Design review of a minibinder against a barstar family protein

The target was a barstar family protein from Bacillota, possibly a single domain of it.

Target sequence: MNRYVLNGTAFTSREAAYSYMQQIFRWPDYVSHNLDALWDMLQDLHGVEIEINEARAIPEQLGDYGLRLLDVFGDLQREEGYSVHIYW

Starting binder sequence: DEEEEEEKEKIKIFLDFLEGVRKMAESVFNALLKKVKSEEEKKELKEIFNRAMDLFNLFAIKAFLR

In silico complex, binder last:
């Protein structure tokens, strides 16, 4: 099972966040930068382990949108084959 | 930008709450671990604790966003 590590300090803006996730997950550059597209792309991984370190930086830098990003990752915990760990 | 400052303050308070809850829970958990003799049981209990904290974070974020 693939394991991905994200660092919340890289989420400096909405555009930077999606570029960073695109790089980490190796997604094509045509993926839309929105929560629905993020959810779809994460589900297409078909089960992975994701660790988010320094996660408080995400809502500190992106406000409410940062919390919504974390909620998307957290919702994966309900999907079979996914593990998501959020460290503040 | 009064609205942006209010949003930042609310988020800061929420994140401080999450950090505080985790720190208190860890302190209690570590004290309880001292009573456990088996290193294998300690490892299992730590995994359970971390999973519980992950689920707490998810619940708290969802409640905050409502």
């Amino acid at each position: 099972m693939n394991r991905y590590v994200l660092n919340g300090t890289a989420f400096t803006s909405r555009e930077a966040a999606y570029s960073y996730m695109q790089q980490i997950f190796r997604w094509p550059d045509y993926v839309s930068h929105n929560l629905d597209a993020l959810w779809d792309m994460l589900q297409d991984l078909h089960g992975v382990e994701i660790e988010i370190n320094e996660a408080r930086a995400i809502p500190e830098q992106l406000g409410d949108y940062g919390l919504r990003l974390l909620d998307v990752f957290g919702d994966l915990q309900r999907e079979e084959g996914y593990s998501v760990h959020i460290y503040w | 930008d009064e609205e942006e400052e209010e949003e930042k303050e609310k988020i800061k308070i929420f994140l401080d709450f999450l950090e505080g809850v985790r720190k208190m829970a860890e302190s209690v958990f570590n004290a309880l671990l001292k009573k456990v003799k088996s290193e294998e049981e300690k490892k299992e209990l730590k995994e359970i604790f971390n999973r519980a904290m992950d689920l707490f974070n998810l619940f708290a974020i969802k409640a905050f966003l409502r």

All structures and changes in binding described here were computed, and none was checked by experiment.

The first candidate carried Asn57Leu, in the binder's second helix, where the asparagine had hydrogen-bonded to target Trp88 and rested against it. The variant was predicted to behave like its parent, the starting design, and was not kept. Leucine still lay against Trp88 without the hydrogen bond, suggesting that this bond was dispensable.

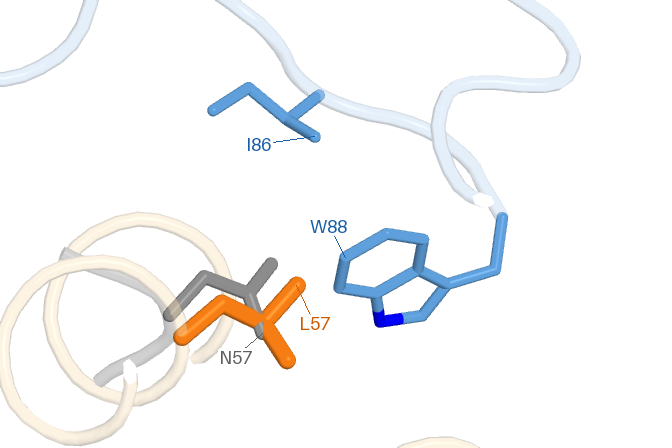
Asn57Leu beside target Ile86 and Trp88, with the old side chain gray, the new one orange and target residues blue. Here and below, any dashes link polar atoms that lie close in one sampled model; the text counts only contacts that most of the models share.

Glu7Pro/Phe64Tyr changed both helices. Binder Glu7, in the first, had sat near the like charge of target Asp64, while binder Phe64, in the second, touched target Leu67. This candidate was predicted to stick about as well as the parent, which stayed in place. Pro7 made no lasting contact, and Tyr64 kept Leu67 while hydrogen-bonding to Asp64. Binder Asp54 and Asn57 lost their bonds to target His85 and Trp88, which may have offset any gain.

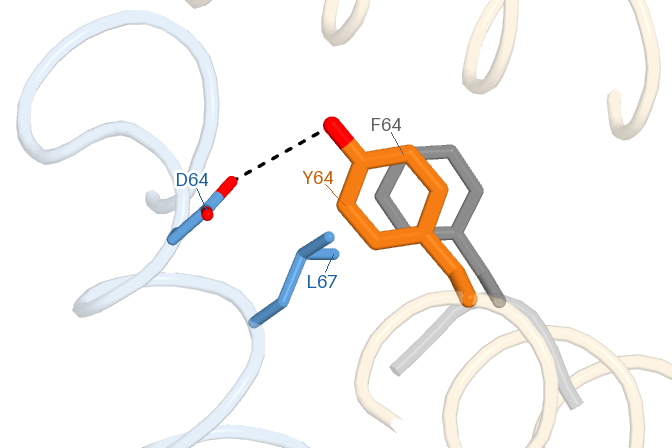
Phe64Tyr with target Asp64 and Leu67.

Asn57Phe/Phe64Ile replaced two second-helix residues that met target Trp88 and Leu67, respectively. So mutated, the binder was expected to bind about as strongly, and the pair was set aside. Both new side chains kept those partners. The first helix gained contacts through Glu7, Lys8 and Ile11 but lost others through Leu15 and Leu18, apparently an even trade.

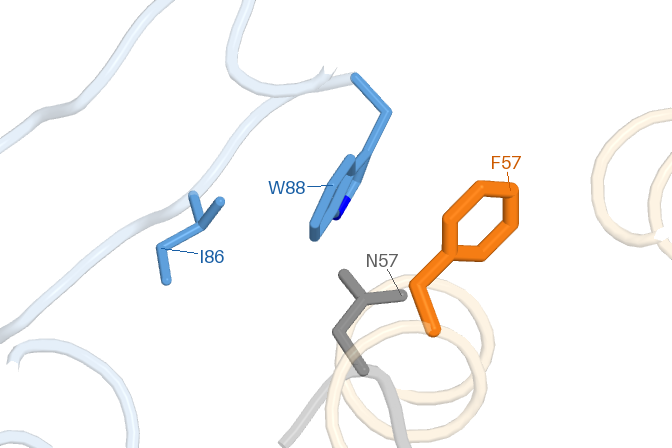
Asn57Phe with target Ile86 and Trp88.

Leu15Trp enlarged a first-helix residue that nestled among target Arg56, Pro59 and Trp88. Predicted engagement with the target faded, and the parent was retained. The candidate could not be placed reliably on the target, so its contacts were unknown. A space that suited leucine may have been too tight for an indole ring.

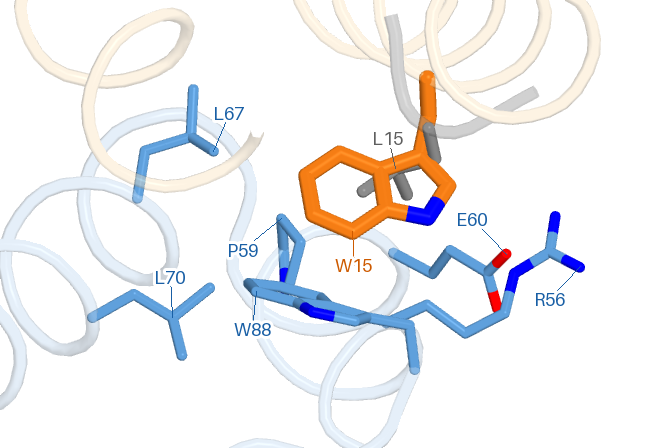
Leu15Trp among target Arg56, Pro59, Glu60, Leu67, Leu70 and Trp88.

Phe14Leu altered the neighboring binder position, where the ring had only grazed target Leu67. The predicted effect on binding was positive, and this candidate became the parent. Leu14 settled against Leu67, and binder Glu19 gained contact with target Trp88. The smaller, more adaptable side chain probably fitted this hydrophobic surface more closely than the flat ring had.

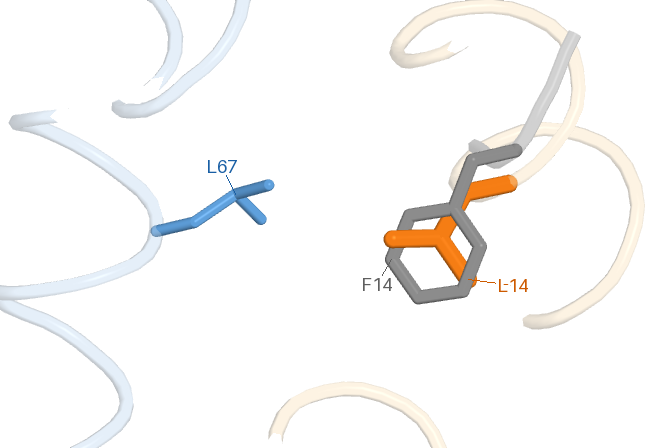
Phe14Leu with target Leu67.

Asp54Gln changed a second-helix residue that hydrogen-bonded to target His85 and met target Gln77 through packing and a backbone hydrogen bond. The variant was modelled as a binder equivalent to the parent and was not carried forward. Gln54 bonded to target Gln77 and the backbone of Val84 and Ile86, and also touched Ile86. The His85 bond disappeared, as did some binder contacts with target Tyr87 and Trp88, so the longer side chain seemed to exchange one polar network for another.

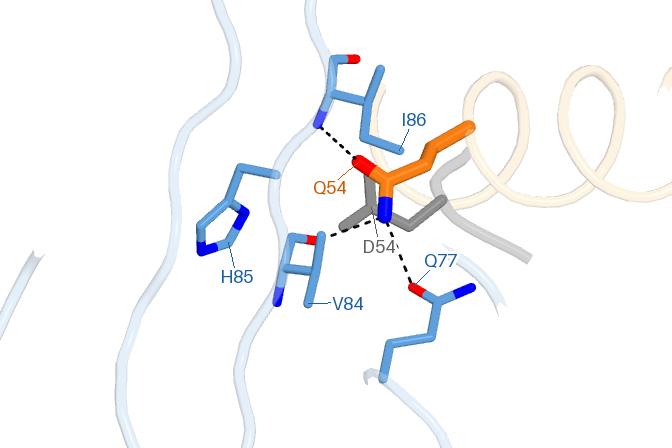
Asp54Gln with target Gln77, Val84, His85 and Ile86.

Leu14Phe/Phe29Val restored phenylalanine where leucine had met target Leu67, and changed another first-helix residue that had no consistent target contact. The binder bearing both was predicted to hold on about as well as the parent, which kept its Leu14. Phe14 again only brushed Leu67, while binder Leu58 gained contact with target Arg78. Val29 may have compensated for the reversal, but the contacts did not show how.

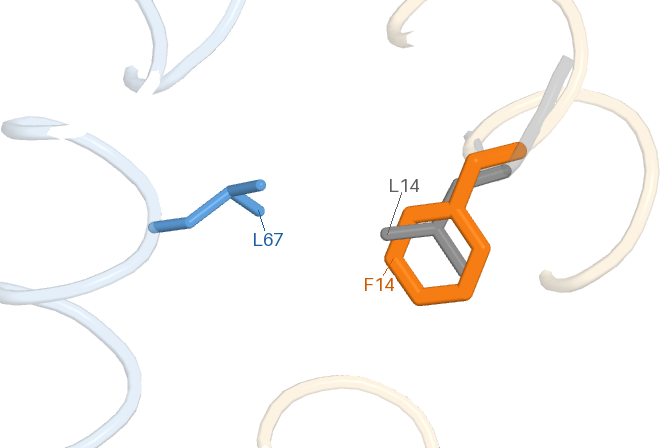
Leu14Phe with target Leu67.

Asp16Val/Asn57Asp replaced a first-helix residue that formed a salt bridge with target Arg56, along with the second-helix asparagine bonded to target Trp88. With these mutations the binder was expected to bind far less strongly, and they were dropped. No dependable model of the complex emerged. Removing the salt bridge or putting a negative charge against the tryptophan could each have been costly, but neither mutation was tried alone.

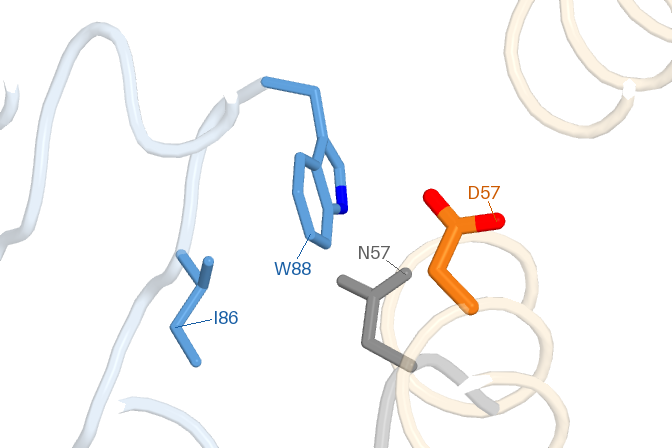
Asn57Asp with target Ile86 and Trp88.

Leu18Val/Arg22Phe changed first-helix residues that lay against target Trp88 and Tyr87, respectively. The candidate's predicted engagement remained steady, and the parent stood. Both replacements kept their partners, and contacts appeared elsewhere, including a hydrogen bond from binder Asn57 to the backbone of target Ile86. These two target rings seemed able to accept neighbors of more than one shape.

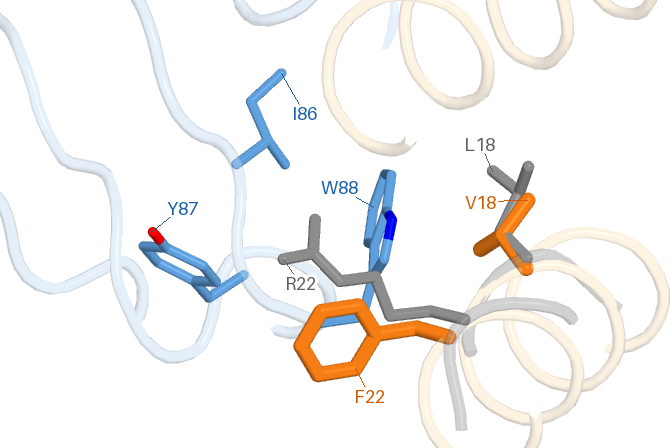
Leu18Val/Arg22Phe with target Ile86, Tyr87 and Trp88.

Leu65Phe/Arg66Gly altered the binder's C-terminal end. Leu65 had fitted against target Leu67, Arg68 and Asp71, whereas Arg66, just beyond the helix, had no regular partner. The computed effect on binding was strongly negative, and the pair was rejected. The binding arrangement was too uncertain to interpret. Phenylalanine may have crowded the target helix, and glycine may have loosened the end of the binder's own.

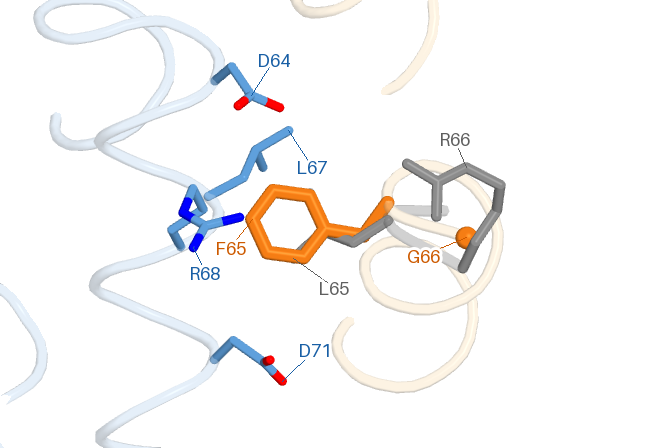
Leu65Phe/Arg66Gly with target Asp64, Leu67, Arg68 and Asp71.

Leu58Asn/Phe64Gln put amides at two second-helix positions that had covered target Gly74 and Leu67. The variant behaved in the predictions as a severely compromised binder and was discarded. It found no reliable position on the target. Burying polar groups without hydrogen-bond partners is costly, which offered a plausible reason, although the share of each mutation was unknown.

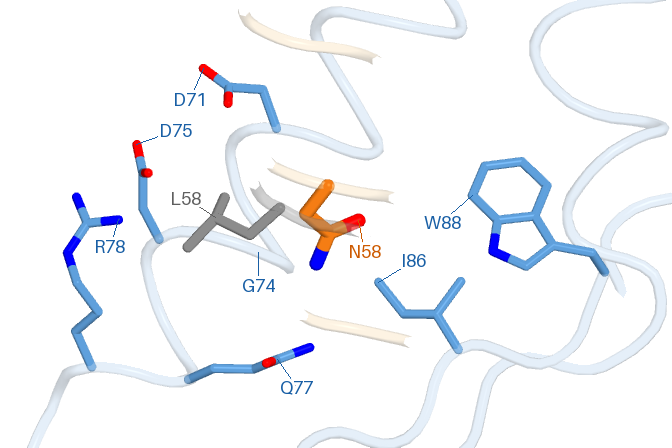
Leu58Asn with target Asp71, Gly74, Asp75, Gln77, Arg78, Ile86 and Trp88.

Asn57Ile again replaced the binder asparagine that touched and hydrogen-bonded to target Trp88. This candidate was predicted to stick worse than the parent and was not kept. Ile57 still met Trp88, but binder Leu18 and Glu19 lost that ring, and binder Leu14 lost target Leu67. Since leucine and phenylalanine had been tolerated here in the starting design, the missing hydrogen bond was an unlikely sole cause. Isoleucine's branching next to the backbone may have disturbed how the helices sat.

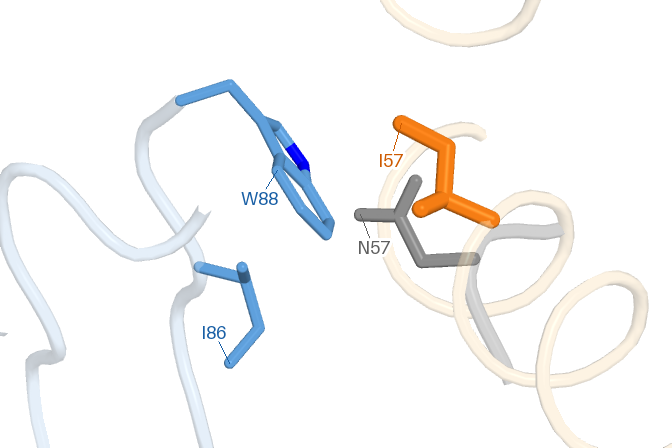
Asn57Ile with target Ile86 and Trp88.

Glu19Met/Leu65Phe involved both helices. Binder Glu19 had paired with target Arg56 and touched Trp88, while binder Leu65 met target Leu67, Arg68 and Asp71. Mutated this way, the binder was expected to bind less strongly, so the parent remained. Met19 kept only Trp88 and Phe65 only Leu67. The binder shifted, gaining contacts at its Glu7 and Lys8 and losing some at Leu14, Leu15 and Leu18. Both candidates containing Phe65 had now fared poorly, which cast suspicion on the ring, though the lost salt bridge could also have mattered.

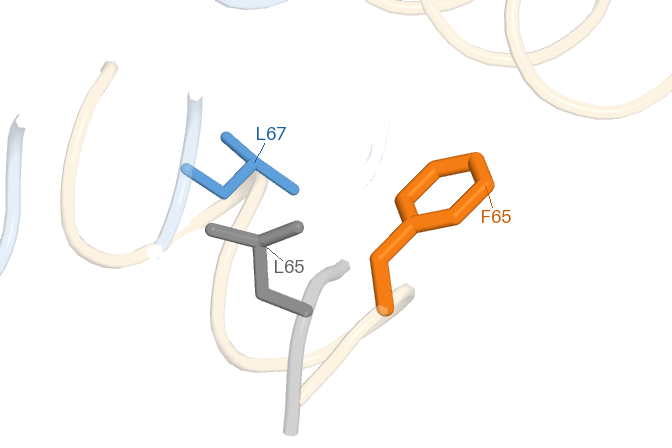
Leu65Phe beside target Leu67, with the parent laid onto the new pose.

Asn50Gln lengthened a second-helix residue that had scarcely reached target Tyr87. Modelled engagement was essentially unchanged, and the parent was kept. The extra methylene let Gln50 hydrogen-bond to target His85 and Tyr87 and lie against His85. Such bonds compete with water, which may explain why they brought no clear gain.

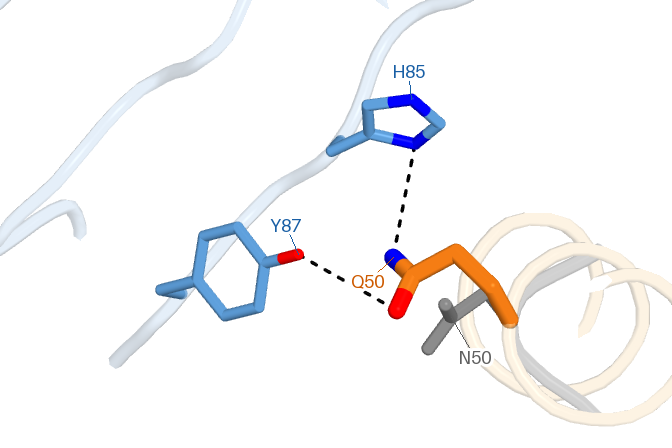
Asn50Gln with target His85 and Tyr87.

Leu58Ala shortened the second-helix residue facing target Gly74. The effect on predicted binding was favorable, and this candidate became the parent. Ala58 still touched Gly74. Binder Asn57 gained a hydrogen bond to the backbone of target Ile86, and binder Ile61 came against target Asp71 as binder Lys62 lost its packing there. Glycine leaves a helix backbone exposed, and a small nonpolar partner probably allowed a closer approach.

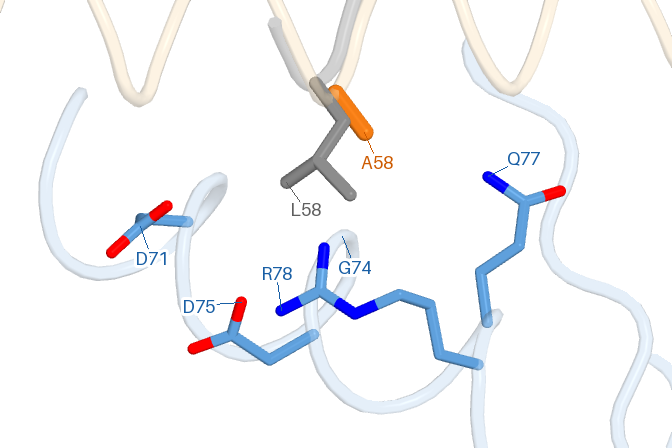
Leu58Ala with target Asp71, Gly74, Asp75, Gln77 and Arg78.

Asn50Gln/Leu55Glu changed two second-helix residues. In this parent Asn50 had no persistent target contact, and Leu55 leaned on target Gln77. The binder bearing both was predicted to stick better than the parent and replaced it. Gln50 again bonded to target His85 and Tyr87 and lay against His85, while Glu55 only skimmed Gln77. Asn50Gln alone had been neutral, but before Ala58 was present, so the gain could have come from Glu55, from Gln50 in its new setting, or from both.

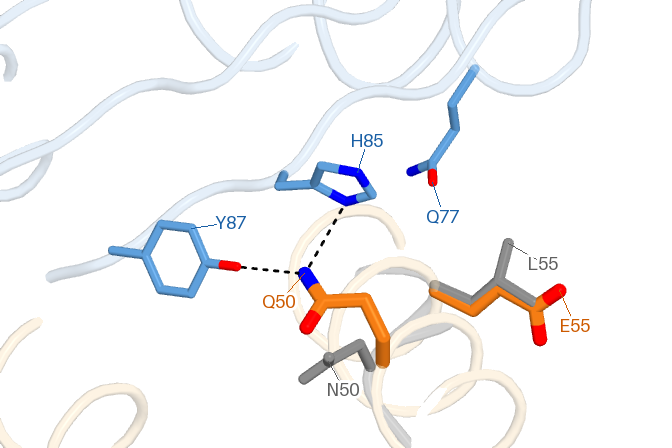
Asn50Gln/Leu55Glu with target Gln77, His85 and Tyr87.

Asp54Ser shortened the second-helix residue that touched and hydrogen-bonded to target His85 and shared a backbone hydrogen bond with target Gln77. The variant was predicted to be a compromised binder and was not adopted. Ser54 kept the Gln77 bond and added one to the backbone of target Val84, but it lost His85, and binder Gln50 lost its own bond to that histidine. Glutamine at position 54 had earlier given up His85 without a predicted penalty, so serine may have been too short to compensate, or aspartate may have mattered more once Gln50 was present.

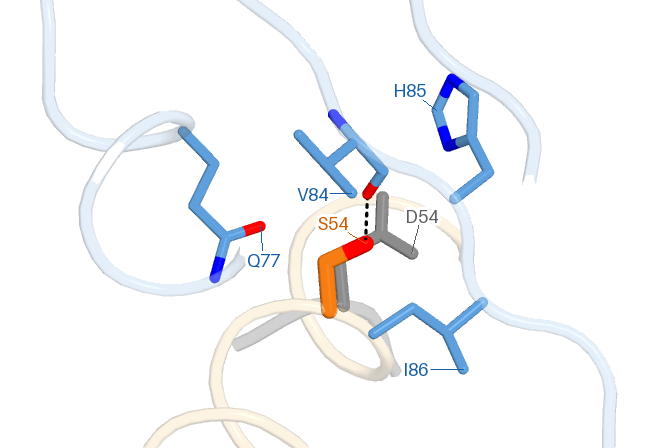
Asp54Ser with target Gln77, Val84, His85 and Ile86.

The best design overall carried Phe14Leu/Asn50Gln/Leu55Glu/Leu58Ala. It was predicted to bind far better than the starting design, and its interface was modelled with confidence.

Final binder sequence: DEEEEEEKEKIKILLDFLEGVRKMAESVFNALLKKVKSEEEKKELKEIFQRAMDEFNAFAIKAFLR

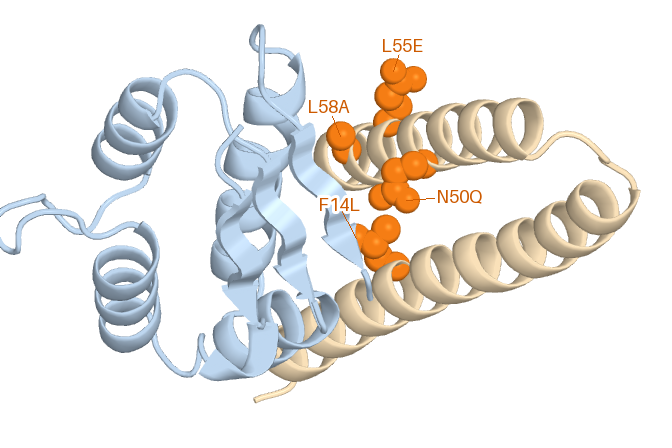
The final complex, with the target pale blue, the binder pale orange and side chains that differ from the start as orange spheres.

The predictions favored a binder that covered target Pro59, Leu67, Leu70 and Trp88 with mostly medium-sized hydrophobic side chains. Binder Ile11, Leu14, Leu15 and Leu18 supplied these from the first helix, and Ile61, Phe64 and Leu65 from the second. Position 64 also accepted tyrosine or isoleucine, and position 18 valine, each within a paired mutation. Opposite target Gly74, a small nonpolar Ala58 was preferred to leucine.

Around that core, the favored design matched the target's charges, with binder Asp16 and Glu19 facing target Arg56 and binder Lys62 facing target Asp71 and Asp75. Binder Gln50, Asp54 and Asn57 offered hydrogen bonds to the target stretch from His85 to Trp88, although leucine served about as well at position 57. Binder Glu55 was favored together with Gln50, and extra hydrogen bonds did not by themselves ensure a predicted gain.

The predictions argued against a bulky tryptophan at binder position 15, a beta-branched isoleucine at 57 and a short serine at 54. On the less certain evidence of paired mutations, they also disfavored phenylalanine at 65, aspartate at 57, amides at 58 and 64 together, and giving up either salt bridge to target Arg56.